# Nanobody design against an Actinomycetes HTH luxR-type domain-containing protein

Target sequence: MPRILRSHTGPRTEARPSVLTAQELQIAGLASRGLSNKQIGERLNLSHRTVSTHLYKIFPKLGIASRTELRAALDAGGPPSDGAGRDIS

Starting nanobody, numbered sequentially: EVQLLESGGGLVQPGGSLRLSCAASGRTSSIFSMAWFRQAPGKERELVSEIDFNGRTLYADSVKGRFTISRDNSKNTLYLQMNSLKPEDTAVYYCNALVAEGGIPRYYWGQGTLVTVSS

The predicted pose of the binder on its target:
């Protein structure tokens, strides 16, 4: 009997979760403050390679592609401090 | 949500001292870390100092040995003691909180307090 295989199956296209773990929050926070991967690793007792691996997973969760977008992403995560309304989505 | 209110800015002579305060209110239990940033005219906002929830500190090289960040958890207040002030320290100083509500990180900012160092 032939087996039917899904030839079109990729990852699900659901919205990515925006929830960071406690360790991811530590790494994202330090990276957004301008620490290098080495400095983050020294503070958290991780290798710089392990930090890099975490950042690779963190960026999609924040909807960004690179470290330079971190501060802006964190600014965009909440209600604006100025202007017209209290709730902007 | 978190609200931040800075105070303590002003005009001071070179070599002088100021102490900045930042009162935090709202859901302060979700604050992961607090920091001071500053922005001089025509420049980008830059990190001055940070303190995390474990009390570990970070300083920009330009302020090491002159500025001291501290926190009073009983008053939900962040401080920046600024000594040996120089004209290049002139800027608007902003209090910042990194908040992690439900694992979703975001920054909250105060409105700023002006520090002018001028002879």
């Amino acid at each position: 009997m032939p087996r039917i295989l899904r030839s079109h199956t990729g990852p699900r296209t659901e919205a990515r979760p925006s929830v960071l773990t406690a360790q991811e929050l530590q790494i994202a926070g330090l990276a957004s403050r301008g620490l290098s991967n080495k400095q983050i690793g020294e503070r958290l007792n991780l290798s710089h390679r392990t930090v890099s691996t975490h950042l690779y997973k963190i960026f999609p969760k924040l909807g960004i592609a690179s470290r330079t977008e971190l501060r802006a992403a964190l600014d965009a995560g909440g209600p604006p401090s100025d202007g017209a309304g209290r709730d902007i989505s | 949500e978190v609200q931040l209110l800075e105070s303590g800015g002003g005009l001071v002579q070179p070599g002088g001292s100021l102490r900045l305060s930042c009162a935090a209110s709202g859901r302060t239990s979700s604050i992961f870390s607090m920091a001071w940033f500053r922005q001089a005219p025509g420049k980008e906002r830059e990190l001055v100092s940070e303190i995390d929830f474990n009390g570990r500190t970070l300083y920009a090289d330009s302020v090491k040995g002159r500025f001291t960040i501290s926190r009073d958890n009983s008053k939900n207040t962040l401080y920046l003691q600024m000594n040996s002030l120089k004209p290049e320290d002139t800027a608007v100083y902003y209090c910042n909180a990194l908040v992690a509500e439900g694992g979703i990180p975001r920054y909250y900012w105060g409105q700023g307090t002006l520090v002018t160092v001028s002879s």

All structures and outcomes here are computed predictions, not laboratory measurements.

## Trial 1: Gly103Leu/Pro105Ser/Tyr107Arg

All three mutations are in CDR3. Gly103 shares a backbone hydrogen bond with target Leu20, and Pro105 rests against target Leu20, Leu25, Leu62 and Leu74. Tyr107 hydrogen-bonds to target Ser32, Arg33 and Leu74 and touches Arg71 and Asp75.

Swapping in these residues is predicted to leave a far weaker binder, with no reliable pose. Serine probably suits the leucine cluster poorly, and arginine adds positive charge near target arginines, but the effects cannot be separated.

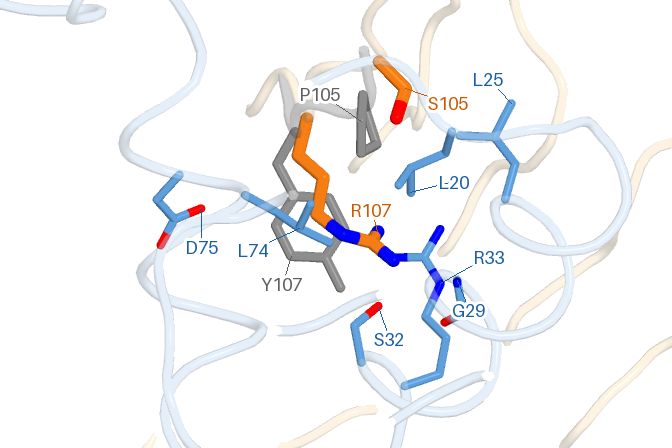
Tyr107Arg and Pro105Ser overlaid on the parent pose near target Leu25, Arg33 and Leu74, with old side chains gray, new ones orange and target residues blue. Only one of the repeated predictions is pictured each time, with dashes for its possible hydrogen bonds; the text counts only contacts that most of the models share.

## Trial 2: Arg56Trp

CDR2's Arg56 lies against target Arg43 and hydrogen-bonds to its backbone, placing two positive charges close together.

Predicted binding strength is about level with the parent sequence, which is kept. Trp56 still touches Arg43 and hydrogen-bonds to it through its own backbone. Relief of charge repulsion may offset the lost side-chain bond.

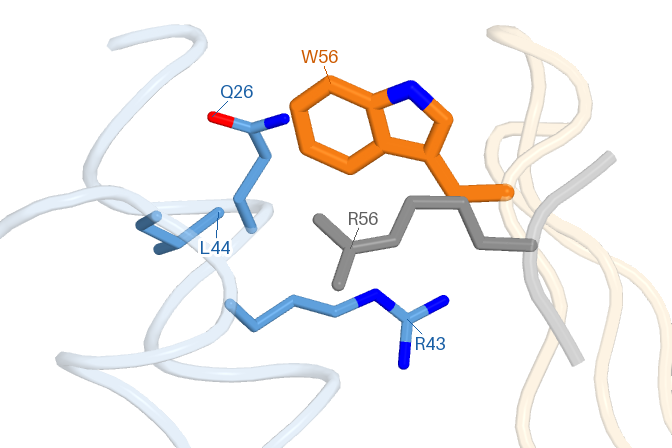
Arg56Trp with target Gln26, Arg43 and Leu44.

## Trial 3: Phe32Tyr/Thr57Ile/Arg106Ile

CDR1's Phe32 contacts target Leu25 and Gln26. The backbone of CDR2's Thr57 hydrogen-bonds to target Arg43, and CDR3's Arg106 touches target Gly77.

The variant is expected to bind much worse. The model cannot place it with confidence, so the contacts do not reveal which mutation is responsible.

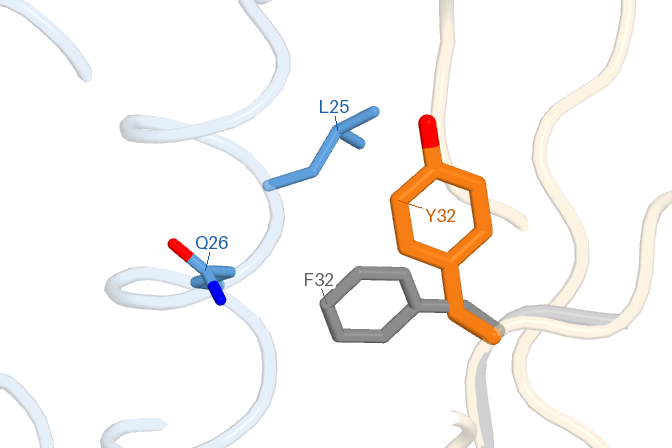
Phe32Tyr overlaid on the parent pose beside target Leu25 and Gln26.

## Trial 4: Pro105Trp

Pro105 sits among target Leu20, Leu25, Leu62 and Leu74.

In the model, tryptophan makes the binder far less sticky, and no dependable pose emerges. Hydrophobicity alone seems insufficient here: the indole may be too large, and losing proline may loosen CDR3.

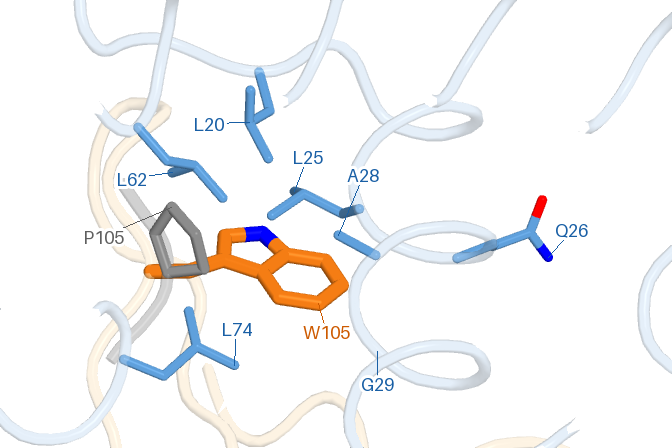
Pro105Trp overlaid on the parent pose among target Leu20, Leu25, Leu62 and Leu74.

## Trial 5: Arg56Pro

Arg56 meets target Arg43 through side-chain packing and a hydrogen bond.

Swapping in proline is predicted to weaken binding, and the pose becomes uncertain. Since tryptophan is tolerated, losing the charge is an unlikely cause. Proline may distort CDR2 or be too short to cover Arg43.

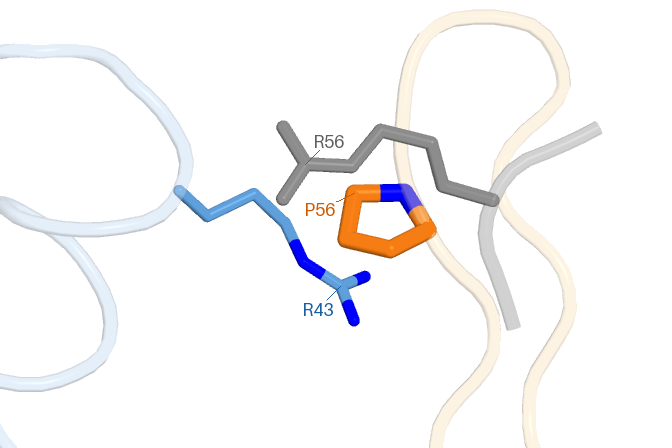
Arg56Pro overlaid on the parent pose beside target Arg43.

## Trial 6: Ile104Leu

CDR3's Ile104 has no consistent contact with the target.

Computed binding strength is higher, and this variant becomes the parent sequence. Leu104 reaches target Ser18, binder Leu98 now meets target Gly29 and Arg33, and Tyr107 gains a hydrogen bond to the backbone of target Ser32. The Phe32 contact with target Gln26 and the Tyr107 hydrogen bond to target Arg33 are lost. Leucine, which does not branch next to the backbone, may let the loop settle more closely.

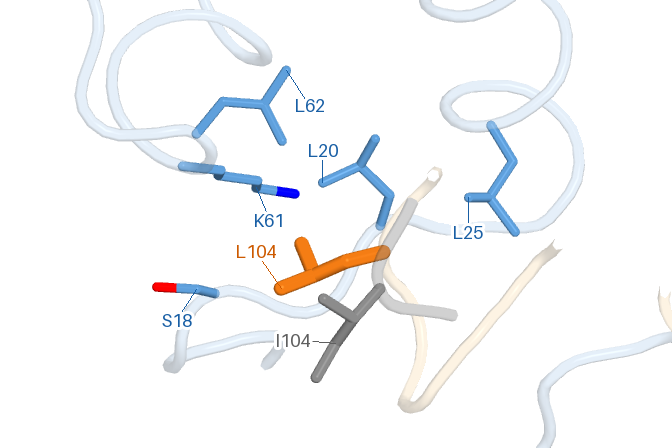
Ile104Leu with target Ser18, Leu20, Leu25, Lys61 and Leu62.

## Trial 7: Leu58Phe

CDR2's Leu58 packs against target Leu35.

The variant is predicted to bind much worse. Phe58 leaves Leu35 and only grazes target Arg43, while binder Leu98 loses touch with target Arg33. A flat ring probably fits this spot less well than a compact aliphatic side chain.

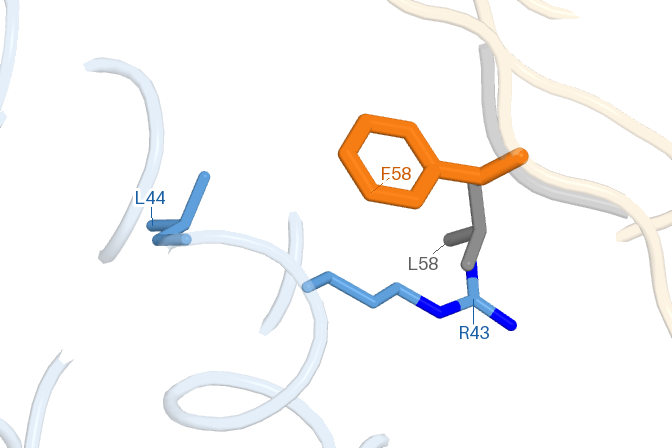
Leu58Phe near target Arg43 and Leu44, with the parent overlaid on the variant's pose.

## Trial 8: Phe32Trp/Ser33Arg/Leu58Phe

In CDR1, Phe32 touches target Leu25 and Ser33 hydrogen-bonds to target Arg33. Leu58 contacts target Leu35.

These mutations make the modelled binder far less sticky, with no settled pose. Leu58Phe is already costly alone, and an arginine facing target Arg33 may add repulsion.

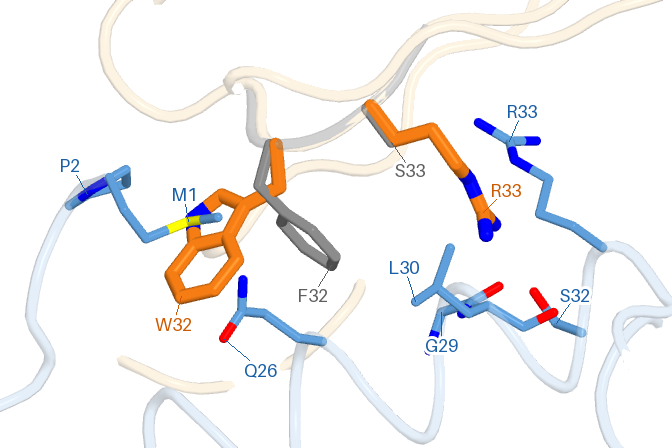
Phe32Trp and Ser33Arg overlaid on the parent pose near target Gln26, Gly29 and Arg33.

## Trial 9: Ser30Tyr/Phe53Leu/Gly103Met

Ser30 in CDR1 and Phe53 in CDR2 make no lasting target contact. Gly103 pairs with the backbone of target Leu20.

Swapping in this set is expected to leave a much weaker binder. Tyr30 and Leu53 also stay clear, while Met103 touches target Pro17 and Val19 but loses the Leu20 bond. That loss is a plausible cause, although the other mutations may contribute.

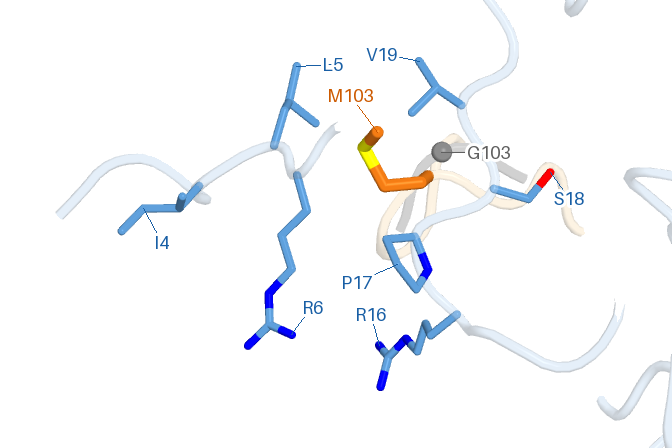
Gly103Met with target Pro17, Ser18 and Val19.

## Trial 10: Ser30Arg/Phe32Arg/Pro105Asp

Ser30 has no steady partner, Phe32 touches target Leu25, and Pro105 occupies the target's leucine cluster.

Predicted binding strength falls far below the parent's, and the pose is unreliable. Two hydrophobic contact residues become charged, which probably makes them costly to bury against leucines.

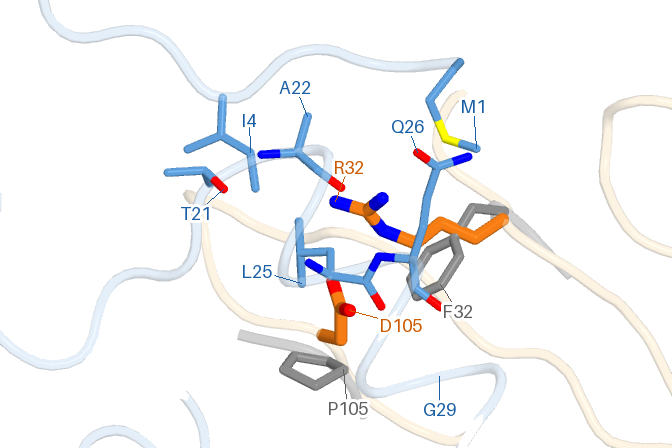
Pro105Asp and Phe32Arg overlaid on the parent pose near target Ala22, Leu25 and Gln26.

## Trial 11: Ala35Ser

CDR1's Ala35 packs against target Arg33.

The variant is predicted to bind far worse. Ser35 hydrogen-bonds to Arg33, but the pose shifts. Binder Ser33 loses its bond to that arginine, Leu98 leaves target Gly29, and Leu58 moves from target Leu35 to Arg43, while Phe32 regains target Gln26. The new hydroxyl may upset the arrangement around Arg33, costing more than its bond provides.

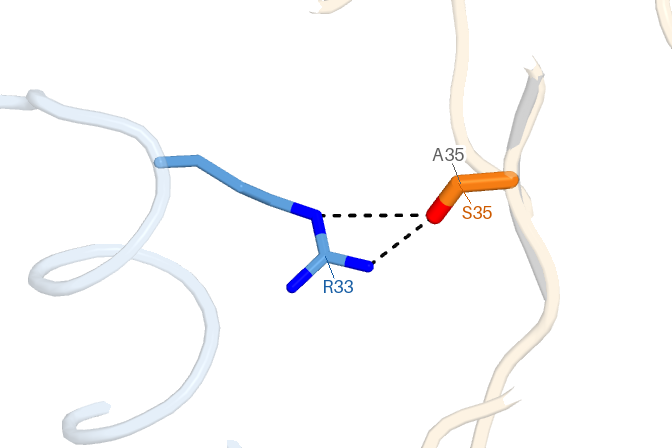
Ala35Ser beside target Arg33, with the parent overlaid on the variant's pose.

## Trial 12: Arg106Asn

Arg106 only brushes target Leu74 and Gly77.

Asparagine renders the binder much less sticky in the prediction. Asn106 finds no steady partner and the pose moves, separating framework Leu47 from target Arg33 and Tyr107 from target Arg71. Arg106 may therefore help position CDR3 despite touching so little.

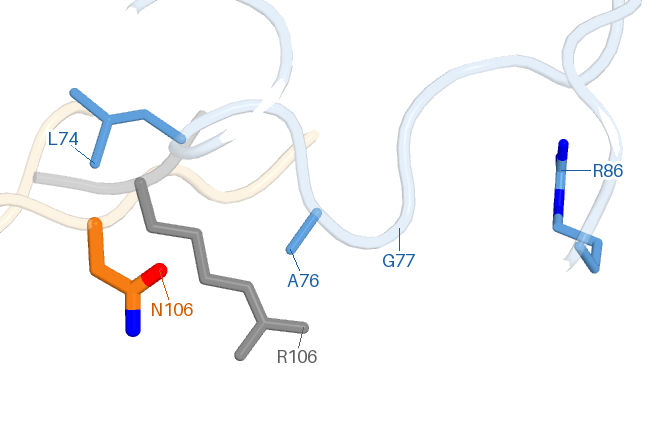
Arg106Asn with target Leu74, Ala76 and Gly77.

## Trial 13: Ser30Phe

Ser30 makes no consistent target contact.

Swapping in phenylalanine is predicted to leave a far weaker binder. Phe30 gains no stable contact, and binder Leu98 loses its contact with target Arg33. These small changes do not explain so large a drop.

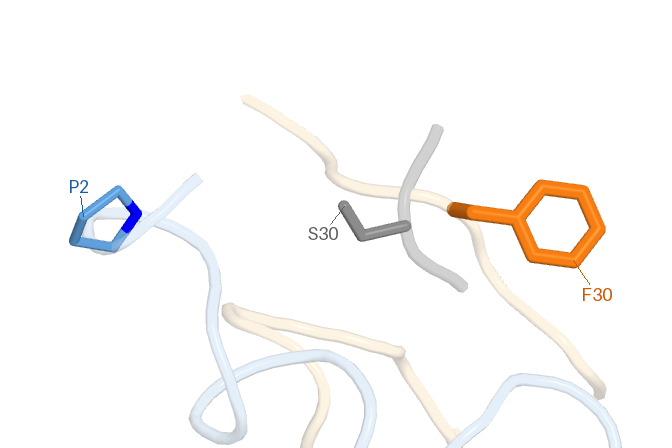
Ser30Phe with target Pro2.

## Trial 14: Phe32Leu/Leu58Ile/Tyr107Phe

Phe32 touches target Leu25, and Leu58 touches target Leu35. Tyr107 lies against target Ser32, Arg71, Leu74 and Asp75, hydrogen-bonding to Ser32 and the Leu74 backbone.

Computed binding strength rises, and this variant becomes the parent sequence. Leu32 keeps Leu25, and Ile58 spans target Leu35 and Arg43. Phe107 gives up the Ser32 hydrogen bonds and the Asp75 contact, but keeps the Leu74 backbone bond and packs against target Arg33. Arg56 adds a backbone bond to Arg43, while Leu98 leaves Arg33. Better nonpolar fit may explain the gain, though no single mutation can be credited.

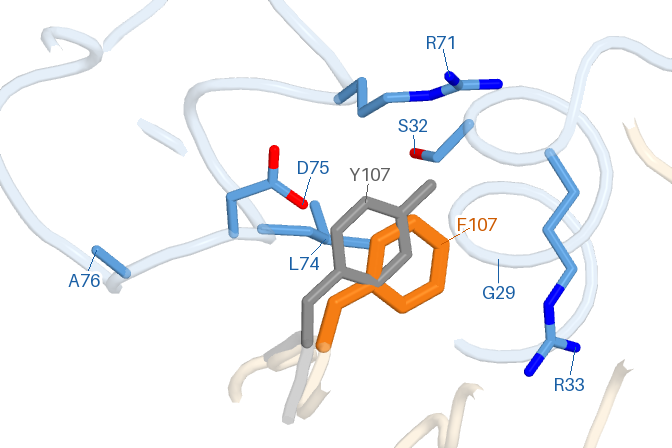
Tyr107Phe with target Ser32, Arg33, Arg71, Leu74 and Asp75.

## Trial 15: Met34Gln/Phe53Arg/Ala100Ser

CDR1's Met34 grazes target Arg33, CDR3's Ala100 grazes target Leu25, and Phe53 has no regular contact.

The variant is expected to bind better and becomes the parent sequence. Gln34 and Ser100 make the same faint contacts, and Arg53 stays clear. All three are more polar, but the contacts do not account for the improvement.

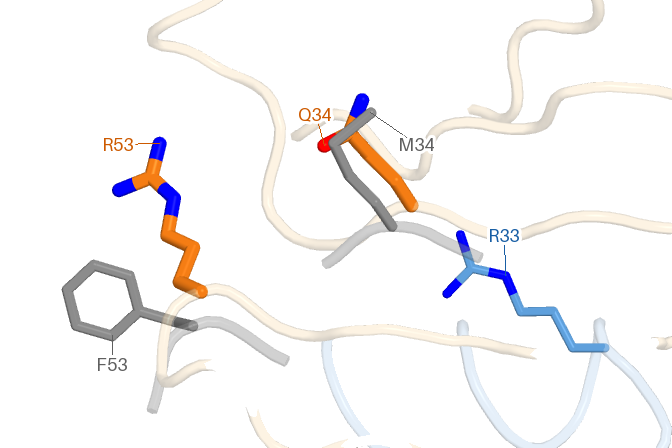
Met34Gln and Phe53Arg with target Arg33.

## Trial 16: Glu50Thr/Arg56Tyr/Gly103Asn

CDR2's Glu50 forms salt bridges with target Arg33 and Arg43. Arg56 packs against and hydrogen-bonds to Arg43, and Gly103 bonds to the backbone of target Leu20.

The modelled binder becomes far less sticky and has no trustworthy pose. Threonine cannot form the salt bridges, making it a likely cause, though it is not tested alone.

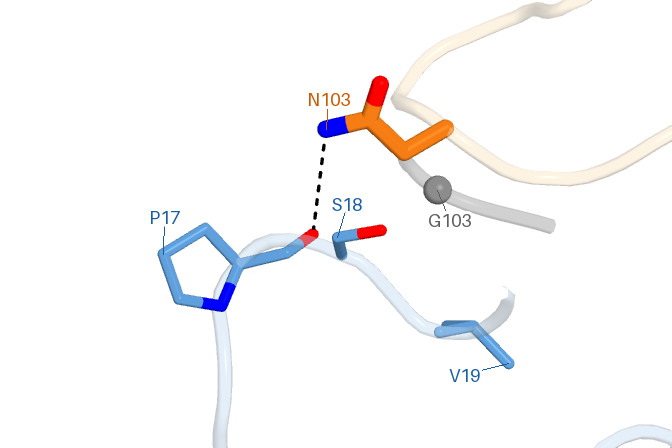
Gly103Asn with target Pro17, Ser18 and Val19.

## Trial 17: Ala97Leu/Leu98Val/Gly103Leu

In CDR3, Ala97 lightly touches target Arg33, Leu98 lies on target Gly29, and Gly103 pairs with target Leu20.

Swapping in these residues is predicted to weaken binding sharply, leaving the pose unresolved. Valine may fall short of Gly29, and either new leucine could reshape the loop.

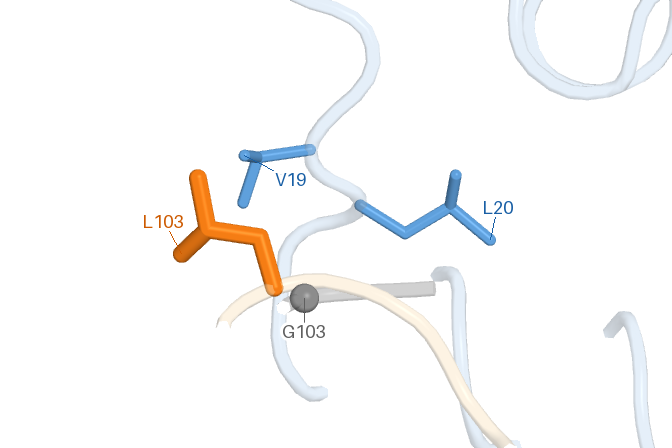
Gly103Leu overlaid on the parent pose beside target Val19 and Leu20.

## Trial 18: Ser33Arg/Asn96Val/Gly103Ala

Binder Ser33 and CDR3's Asn96 both hydrogen-bond to target Arg33. Gly103 bonds to the backbone of target Leu20.

Predicted binding strength is far lower than the parent's, with no convincing pose. Arginine and valine probably deprive target Arg33 of side-chain acceptors, and the effect of Gly103Ala cannot be separated from theirs.

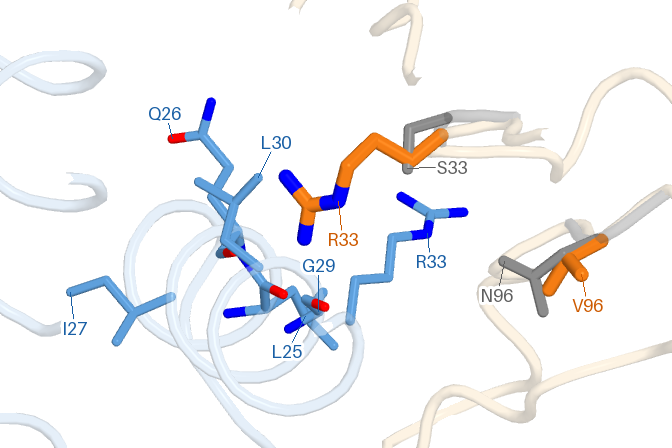
Ser33Arg and Asn96Val overlaid on the parent pose near target Gly29, Leu30 and Arg33.

## Trial 19: Leu98Phe/Pro105Met/Arg106Tyr

Leu98 contacts target Gly29, Pro105 sits in the leucine cluster, and Arg106 skims target Leu74 and Ala76.

The variant is expected to bind much worse, and its placement is uncertain. Larger side chains at 98 and 105 may crowd the target, and losing Arg106 may also unsettle CDR3.

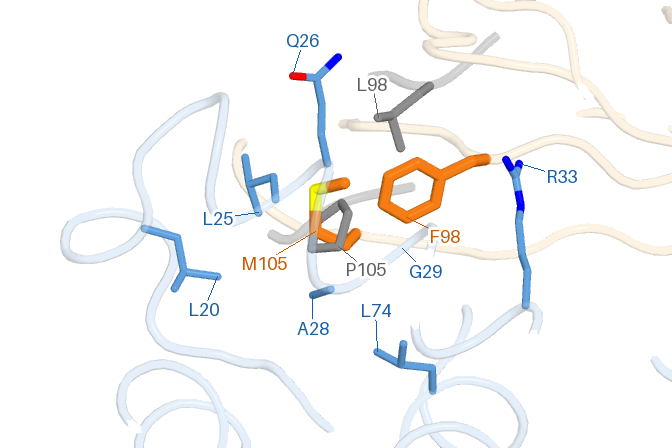
Pro105Met and Leu98Phe overlaid on the parent pose near target Leu25, Gly29 and Leu74.

## Final design and target preferences

The best design comes from trial 15 and carries Phe32Leu/Met34Gln/Phe53Arg/Leu58Ile/Ala100Ser/Ile104Leu/Tyr107Phe. It has a confidently modelled interface and is predicted to bind far better than the starting nanobody.

Final sequence: EVQLLESGGGLVQPGGSLRLSCAASGRTSSILSQAWFRQAPGKERELVSEIDRNGRTIYADSVKGRFTISRDNSKNTLYLQMNSLKPEDTAVYYCNALVSEGGLPRFYWGQGTLVTVSS

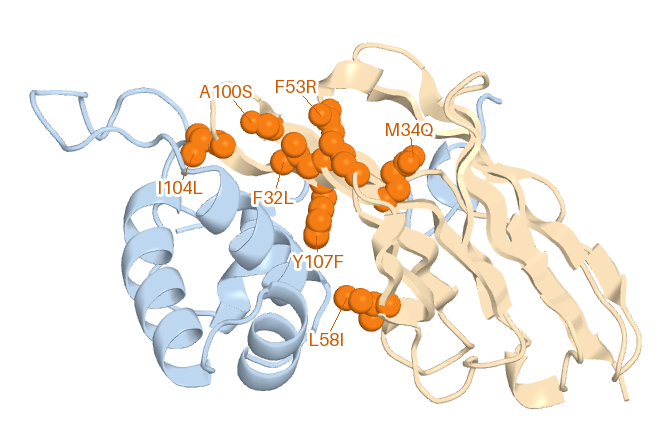
The final complex, with the target pale blue, the binder pale orange and side chains that differ from the start as orange spheres.

The predictions favor a binder that surrounds target Arg33 with a salt bridge from Glu50, hydrogen bonds from Ser33 and Asn96, and nonpolar packing from Ala35, Phe37, Leu47 and Phe107. Target Arg43 pairs with the acidic Glu50 and Asp52, and accepts either arginine or tryptophan at binder position 56.

Elsewhere, the predictions favor closely fitting nonpolar residues: Pro105 in the target's leucine cluster, Leu32 on target Leu25, Leu98 on target Gly29, an aliphatic residue at 58 against target Leu35, and leucine at 104. Gly103 and Phe107 supply backbone bonds to target Leu20 and Leu74, and framework Trp109 hydrogen-bonds to target Asp75. Every variant replacing Gly103 fares much worse in the model, though always alongside other mutations.

The single mutations argue against bulky aromatics at binder positions 30, 58 and 105, proline at 56, serine at 35 and asparagine at 106. Less directly, the predictions discourage burying charge against the target's leucines or placing another arginine beside target Arg33.